# Reshaping a minibinder against polyhydroxyalkanoic acid synthase

Our target was polyhydroxyalkanoic acid synthase from Dyella monticola, or possibly one domain of it: MPSIDIRRPHQLSSAEAHAVIDKVAARMREKFDVQTQWQNEALTFQRPGINGKIAINSDEIHVSAQLGMLLSPLKSMIEQEIRRKLDEHFG

Our starting point was a minibinder of 90 residues: SMKYAKEFEKLVDEFLEKYKDELTKEEKKEVKRVGKKMVKIAKGVPPERSRPLELVAKAFQEGLQKPISKEQAIILLKNANMILLLVYMD

This is the structural model for those sequences.
């Protein structure tokens, strides 16, 4: 089962990182029809074909997800785009 | 890229033909709506940035060739669109 597992350092405070991820979550809900919930310091997200979370640790953001229908063969491309967007928001 | 815009049009037509006796009027409308969005995105992508279009079109085509339900095919289509939005829409 293909999965995403990306860790990216950040230098924001916990509150600042939380605010960034809140904004990302709102975009995901609006553009991608994704359900999101906060569970402590992790935003969980679900839709058909992708389930995962964005965890805020003190020094890094950890994005993990399971890829299903159609998305499995596109894993490398999806990883590249996630890394690009993390750089954009936390860079 | 008109090449991949035409490819997505072809794939949507193949989708509609494969499931023509199973799709409700509302589902046909939704499939066409999503397909038009994908075509519009593809038209706006210059050839030097078209590799993700190629990969998505290939994955969608291969998925449609499998013995999947109408419901699974709609998920394939919507996920293809989601990836194009992710890659090309900031």
């Amino acid at each position: 089962m293909p999965s995403i597992d990306i860790r990216r350092p950040h230098q924001l405070s916990s509150a600042e990182a939380h605010a960034v991820i809140d904004k990302v979550a709102a975009r995901m809900r609006e553009k991608f029809d994704v359900q999101t919930q906060w569970q402590n310091e992790a935003l969980t997200f679900q839709r058909p074909g992708i389930n995962g979370k964005i965890a805020i640790n003190s020094d890094e953001i950890h994005v993990s997800a399971q890829l299903g229908m159609l998305l499995s063969p596109l894993k490398s491309m999806i990883e590249q785009e996630i890394r690009r967007k993390l750089d954009e928001h936390f860079g | 890229s008109m090449k991949y815009a035409k490819e997505f049009e072809k794939l949507v037509d193949e989708f509609l033909e494969k499931y023509k006796d199973e799709l409700t009027k509302e589902e046909k409308k939704e499939v066409k709506r999503v397909g038009k969005k994908m075509v519009k995105i593809a038209k706006g992508v210059p050839p030097e940035r078209s590799r993700p279009l190629e990969l998505v079109a290939k994955a969608f085509q291969e998925g449609l060739q499998k013995p999947i339900s109408k419901e699974q095919a709609i998920i394939l289509l919507k996920n293809a669109n989601m990836i194009l939005l992710l890659v090309y829409m900031d």

The site centred on a hydrophobic patch formed by the target's F32, L70, L71, L74, M77 and I78. The target's R47 and P48 lay at one edge, and its charged K31, E81 and K85 at another. The binder met this surface with helices 3 and 4 and a short tail.

All structures here were modelled, and every verdict on binding was predicted from those models rather than measured. Each design was built on the best so far, which we will call the incumbent, and compared with it.

## Helices 2 and 3

We begin with V31I, which left predicted binding unchanged. This binder position sat in helix 2, and neither valine nor the slightly larger isoleucine made lasting contact with the target. The starting design remained the incumbent.

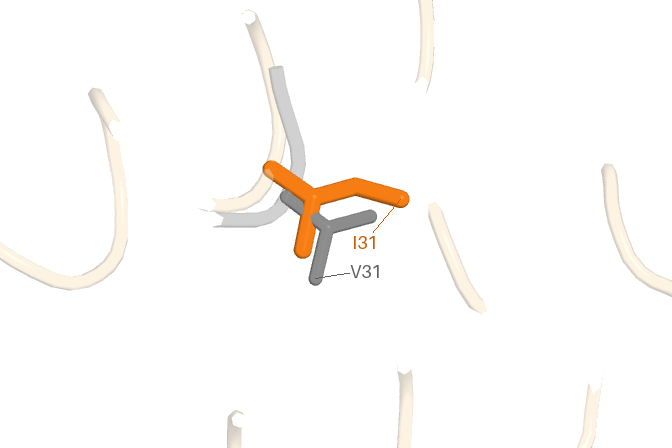
The binder's V31I edit, old side chain gray and new orange, with no target residue (blue in other close-ups) near enough to draw. Dashes in these pictures mark polar contacts in a single prediction; the discussion ignores those that don't recur across predictions.

V56I+A59P, in helix 3, was disfavored by the calculation. Isoleucine settled against the target's M77, which valine had only grazed, but position 59 lost the target's L74, and the binder's F60 and A80 let go of the target's L70. Proline cannot donate a helical backbone hydrogen bond, so it was the likelier culprit, although neither edit was tested alone.

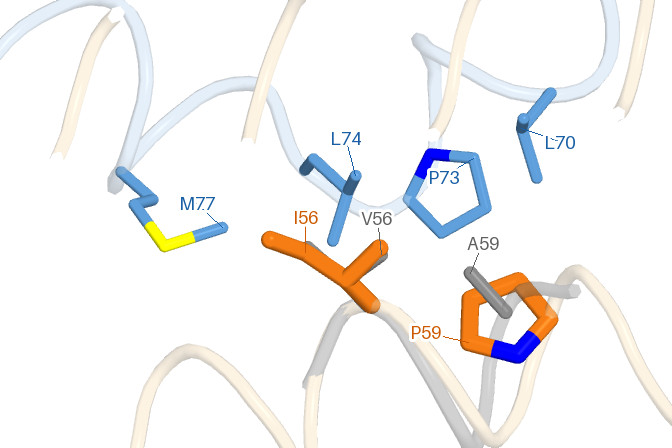
V56I+A59P beside the target's L70, P73, L74 and M77.

## Helix 4 and the hydrophobic patch

N79F reduced predicted binding. This helix 4 asparagine had hydrogen-bonded to the target's R47 and to the backbone of its P48 and M69. Phenylalanine instead lay against the target's G49, I50, L71 and I78, while the binder's L76 lost its contacts. Apparently the extra nonpolar packing did not repay the lost hydrogen bonds.

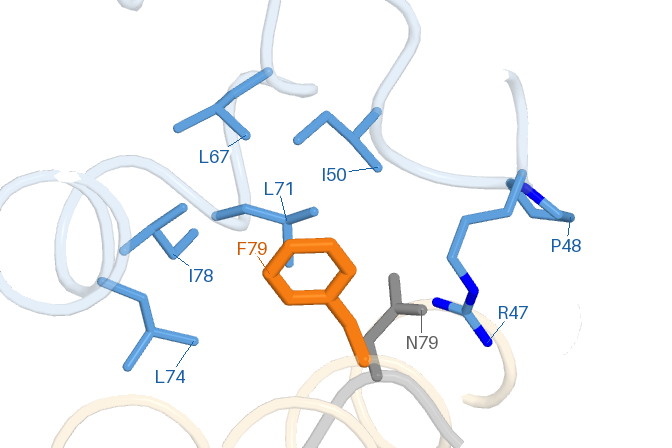
N79F among the target's R47, P48, I50, L71 and I78.

A80D+V87Y gave a far poorer predicted binder. Tyrosine kept valine's contacts with the target's M77 and E81, and added a hydrogen bond to the M77 backbone. Aspartate gave up alanine's contact with the target's L70 and merely brushed its L74. A charge beside those leucines was plausibly costly, but we cannot separate that from the bulk of the tyrosine.

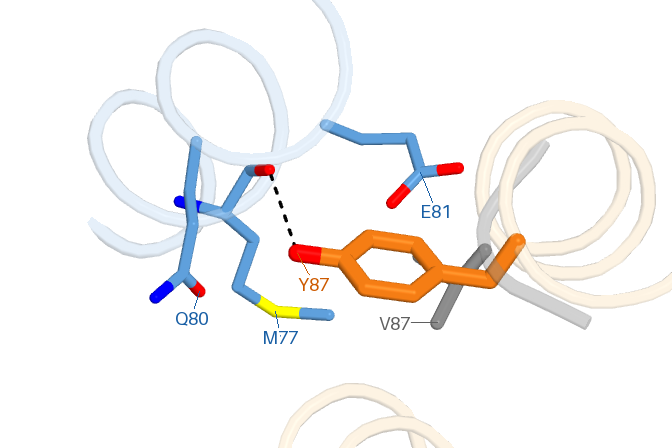
V87Y with the target's M77, Q80 and E81.

With L76I, predicted binding stayed about level. Leucine had touched the target's M69 and L70, whereas isoleucine kept only L70, suggesting that the M69 contact mattered little.

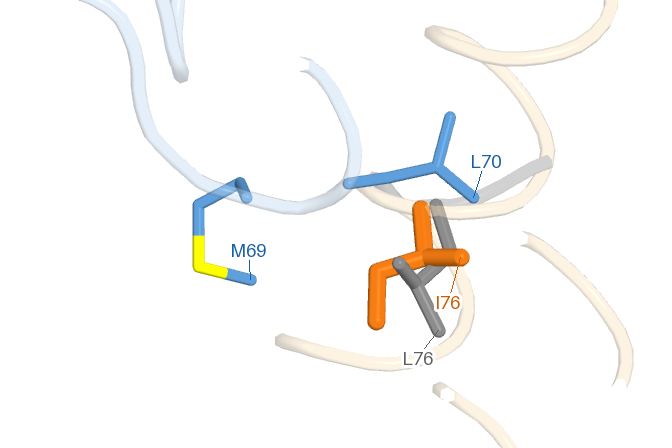
L76I next to the target's M69 and L70.

Over on helix 3, F60Y was neither favored nor disfavored. Both rings rested on the target's L70, and the added hydroxyl found no hydrogen-bonding partner on the target.

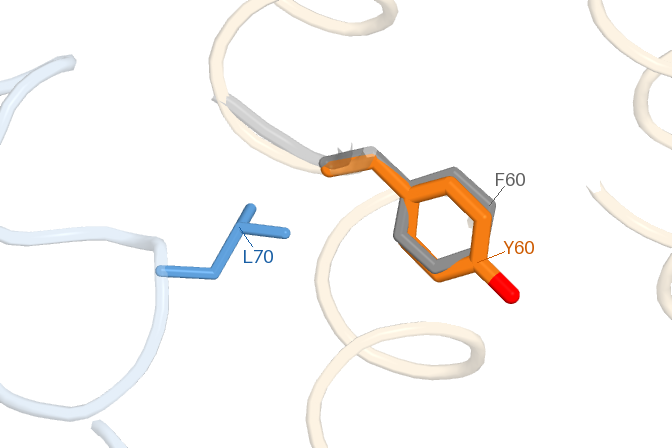
F60Y alongside the target's L70.

## The end of helix 4 and the tail

V87P made a poorer predicted binder. Proline held on to the target's E81 but lost its M77, and farther away the binder's L76 and N79 both lost the target's M69. A disturbed helix 4 could explain such distant changes.

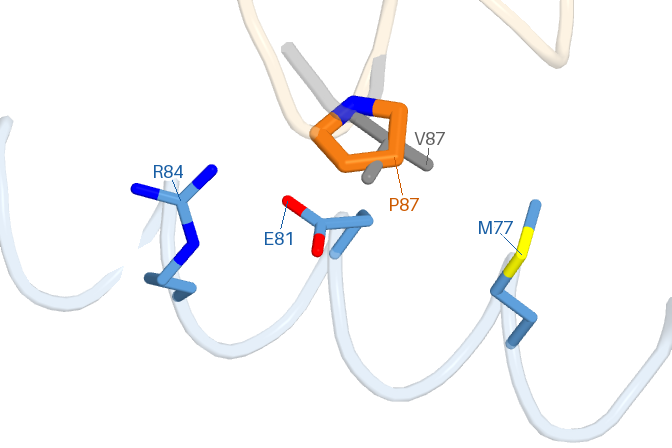
V87P near the target's M77, E81 and R84.

N81Y+M89L left predicted binding unchanged. Binder position 81 had no stable target contact before or after. In the tail, the backbone hydrogen bond from position 89 to the target's K31 disappeared, at no evident net cost.

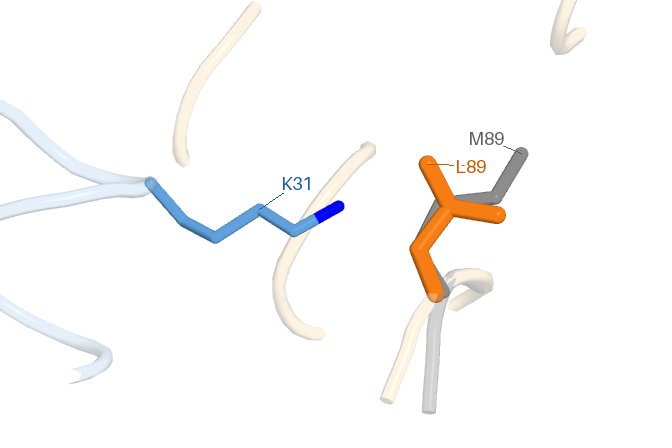
M89L and the target's K31.

The calculation strongly disfavored L76P+L85W. The binder's L76 had rested on the target's M69 and L70, and its L85 on the target's F32. After the edits, the binder could not be placed reliably, so there were no new contacts to interpret. Proline may have disrupted helix 4, or tryptophan may have crowded the interface.

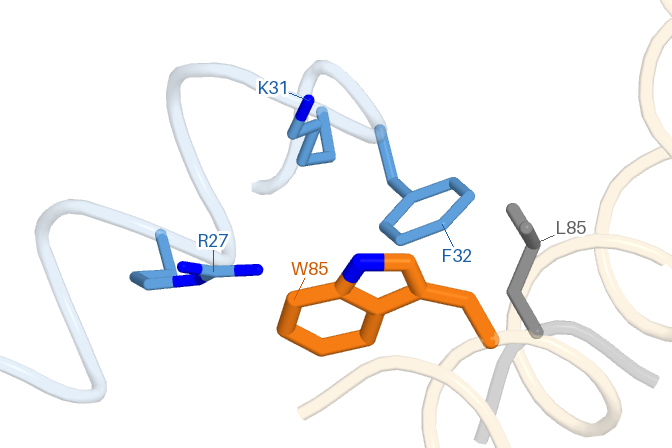
L85W with the target's R27, K31 and F32.

D90Q, at the binder's last residue, made no appreciable difference to predicted binding. Salt bridges to the target's R84 and K85 gave way to hydrogen bonds with its R27, suggesting that the tail could switch partners cheaply. The starting design was still the incumbent.

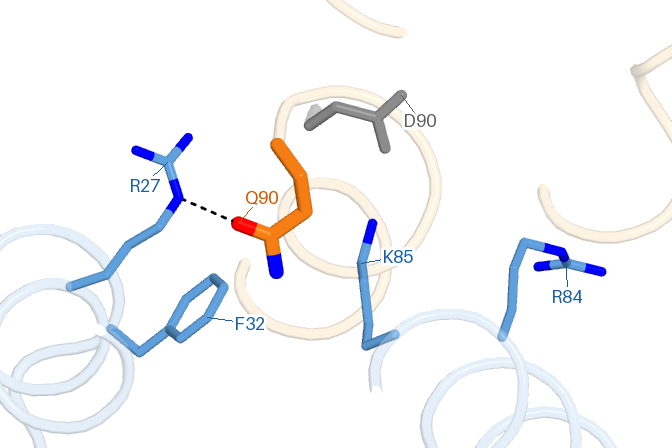
D90Q amid the target's R27, F32, R84 and K85.

## Helix 4 from the target's loop to its F32

N79R improved predicted binding and became the incumbent. Arginine gave up asparagine's hydrogen bonds, bonded instead to the backbone of the target's G49 and L67, and lay against its I50 and L71. The whole binder shifted, bringing its I68 onto the target's L70. Unlike phenylalanine, arginine could add packing while still donating hydrogen bonds, which may explain their different outcomes.

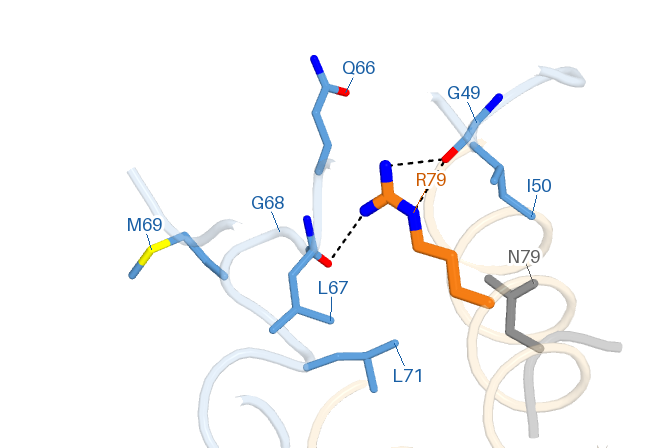
N79R among the target's G49, I50, Q66, L67 and L71.

Built on that, L76F+A80L was a better predicted binder, and both edits were carried forward. Phenylalanine kept the contacts with the target's L70 and L71, while leucine at 80 reached the target's L71, which alanine had only skimmed. The binder's L55 also gained the target's M77, and its R79 traded the target's G49 backbone for that of Q66. Fuller coverage of the target's leucines probably helped, though the credit belongs to the pair.

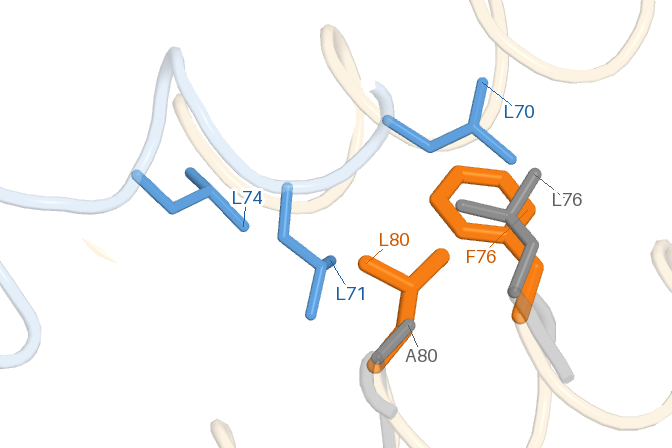
L76F+A80L facing the target's L70, L71 and L74.

R79N+L86W+M89N was favored by the calculation and took over as incumbent. The restored asparagine again hydrogen-bonded to the target's R47 and P48 backbone. Tryptophan kept leucine's contacts with the target's F32, E81 and K85 and extended to its I78 and I82, while position 89 retained its backbone bond to the target's K31. The broad indole ring is a tempting explanation, but with three edits together we can neither single it out nor say that asparagine beat arginine.

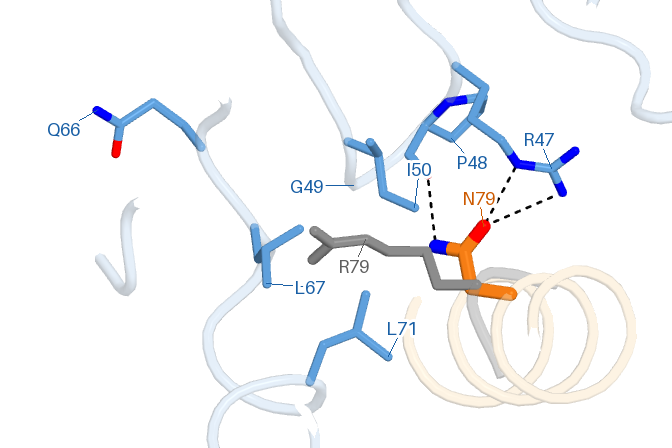
R79N with the target's R47, P48, I50, Q66, L67 and L71.

Predicted binding was unchanged by I75T, so isoleucine stayed. The smaller, more polar threonine still leaned on the target's P48, and although the binder's N79 slipped off the target's I50, this edge seemed to accept either side chain.

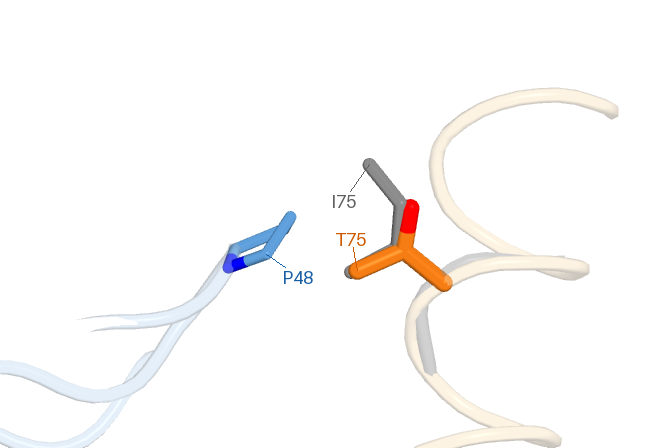
I75T beside the target's P48.

## The target's helical face and charged rim

A59L+I83M+D90E greatly reduced predicted binding. Leucine touched the target's P73 and L74, as alanine had, and methionine firmed up a marginal contact with its I78. Glutamate kept the salt bridge to the target's K85 but lost aspartate's contacts with its R27 and F32. The binder's V56 and N89 also lost their partners. Perhaps the new side chains at 59 and 83 fitted awkwardly between the helices, but the contacts did not clearly explain so large a drop.

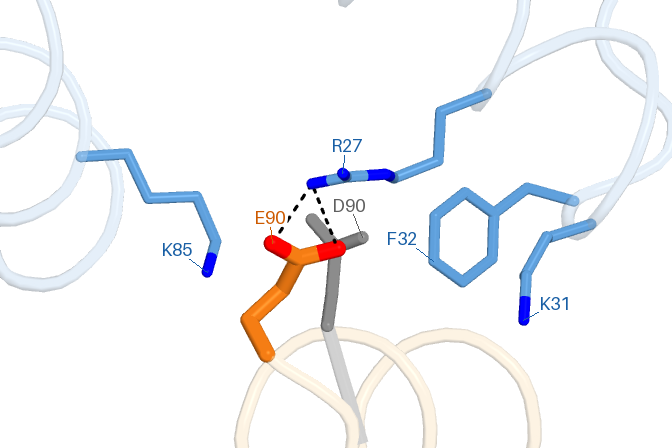
D90E near the target's R27, K31, F32 and K85.

N79D+W86F+N89L was a poorer predicted binder. Aspartate formed a salt bridge with the target's R47 but lost the bond to its P48 backbone, as expected of a side chain with no hydrogen to donate. Phenylalanine no longer reached the target's I78, and leucine rested against its K31 without the earlier backbone bond. Any of these losses could have contributed.

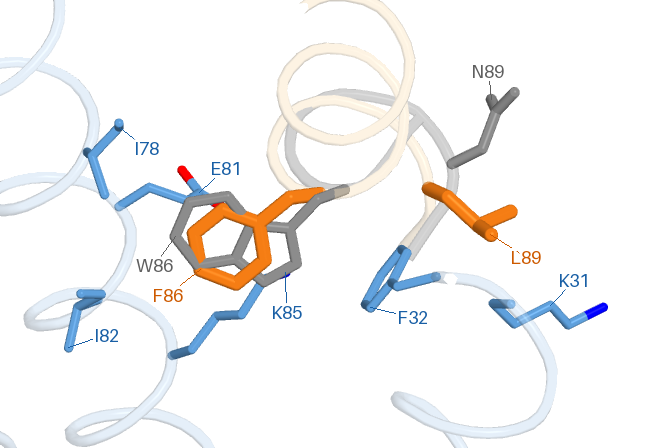
W86F+N89L among the target's K31, F32, I78, E81, I82 and K85.

I83F+W86T was heavily disfavored by the calculation. Phenylalanine turned glancing contacts into real packing against the target's L74, M77 and I78. Threonine, however, scarcely reached the target's F32 and E81, abandoning most of the surface that tryptophan had covered, and the binder's V87, N89 and D90 lost contacts too. Packing at 83 apparently could not replace a large side chain at 86, though the new ring may have had its own cost.

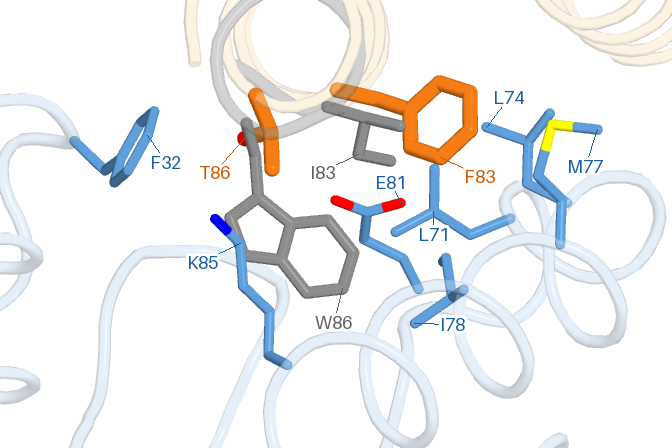
I83F+W86T with the target's F32, L74, M77, I78, E81 and K85.

L55M+E62A+D90V left predicted binding about where it was, and the incumbent stood. Methionine preserved the contact with the target's M77, and alanine removed only a faint touch on its P73. Valine lost the salt bridges to the target's R27 and K85, and its backbone bonded to the target's K31 in place of the binder's N89. As with D90Q, a charged side chain at the end seemed dispensable.

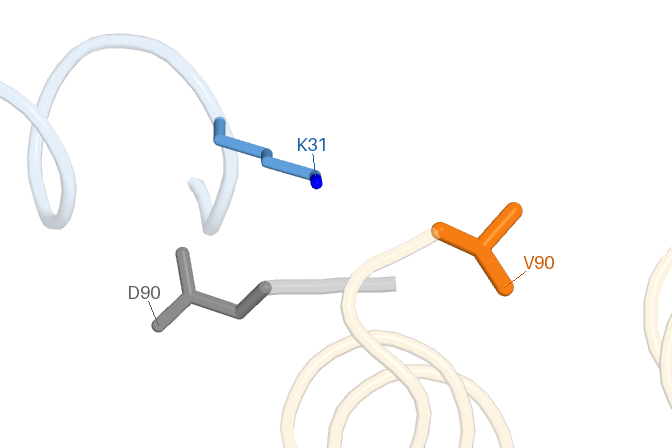
D90V by the target's K31, with the old binder laid onto the new pose.

## The whole interface

The best design overall came from the R79N+L86W+M89N step: SMKYAKEFEKLVDEFLEKYKDELTKEEKKEVKRVGKKMVKIAKGVPPERSRPLELVAKAFQEGLQKPISKEQAIIFLKNLNMILLWVYND

It differed from the start by L76F+A80L+L86W+M89N, since position 79 had returned to asparagine. It was a far better predicted binder than the start, and its interface was modelled with confidence.

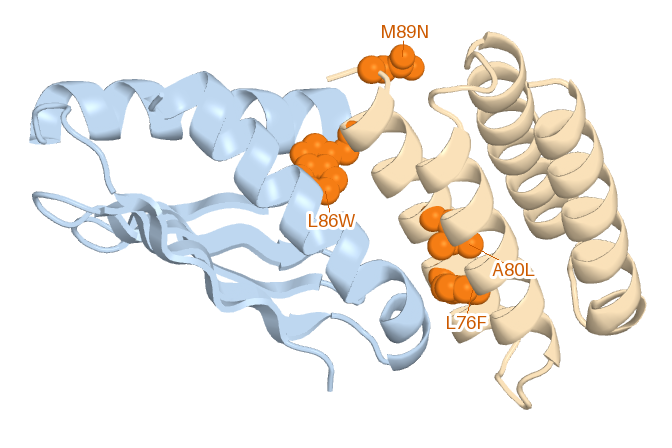
The final complex, target pale blue and binder pale orange, with side chains that differ from the start as orange spheres.

So what did this target want? The predictions favored a hydrophobic face on binder helix 4, with phenylalanine at 76 over the target's L70 and L71, and a large side chain at 86, tryptophan in the best design, spanning its F32, I78 and I82. Both arrived with other edits, including leucine at 80, which had no firm contact in the final model. The binder's M82 and L85 flanked the target's F32, while nonpolar residues at 52, 55, 56 and 59 covered its P73, L74 and M77.

At binder position 79, the predictions favored a side chain able to donate hydrogen bonds to the target's backbone, asparagine or arginine, over phenylalanine and perhaps aspartate. Positions 60 and 75 and the tail tolerated some variation. The things to avoid were prolines in the contacting helices and, judging from combined edits only, a charge at 80, a small polar residue at 86, and longer side chains at 59 and 83.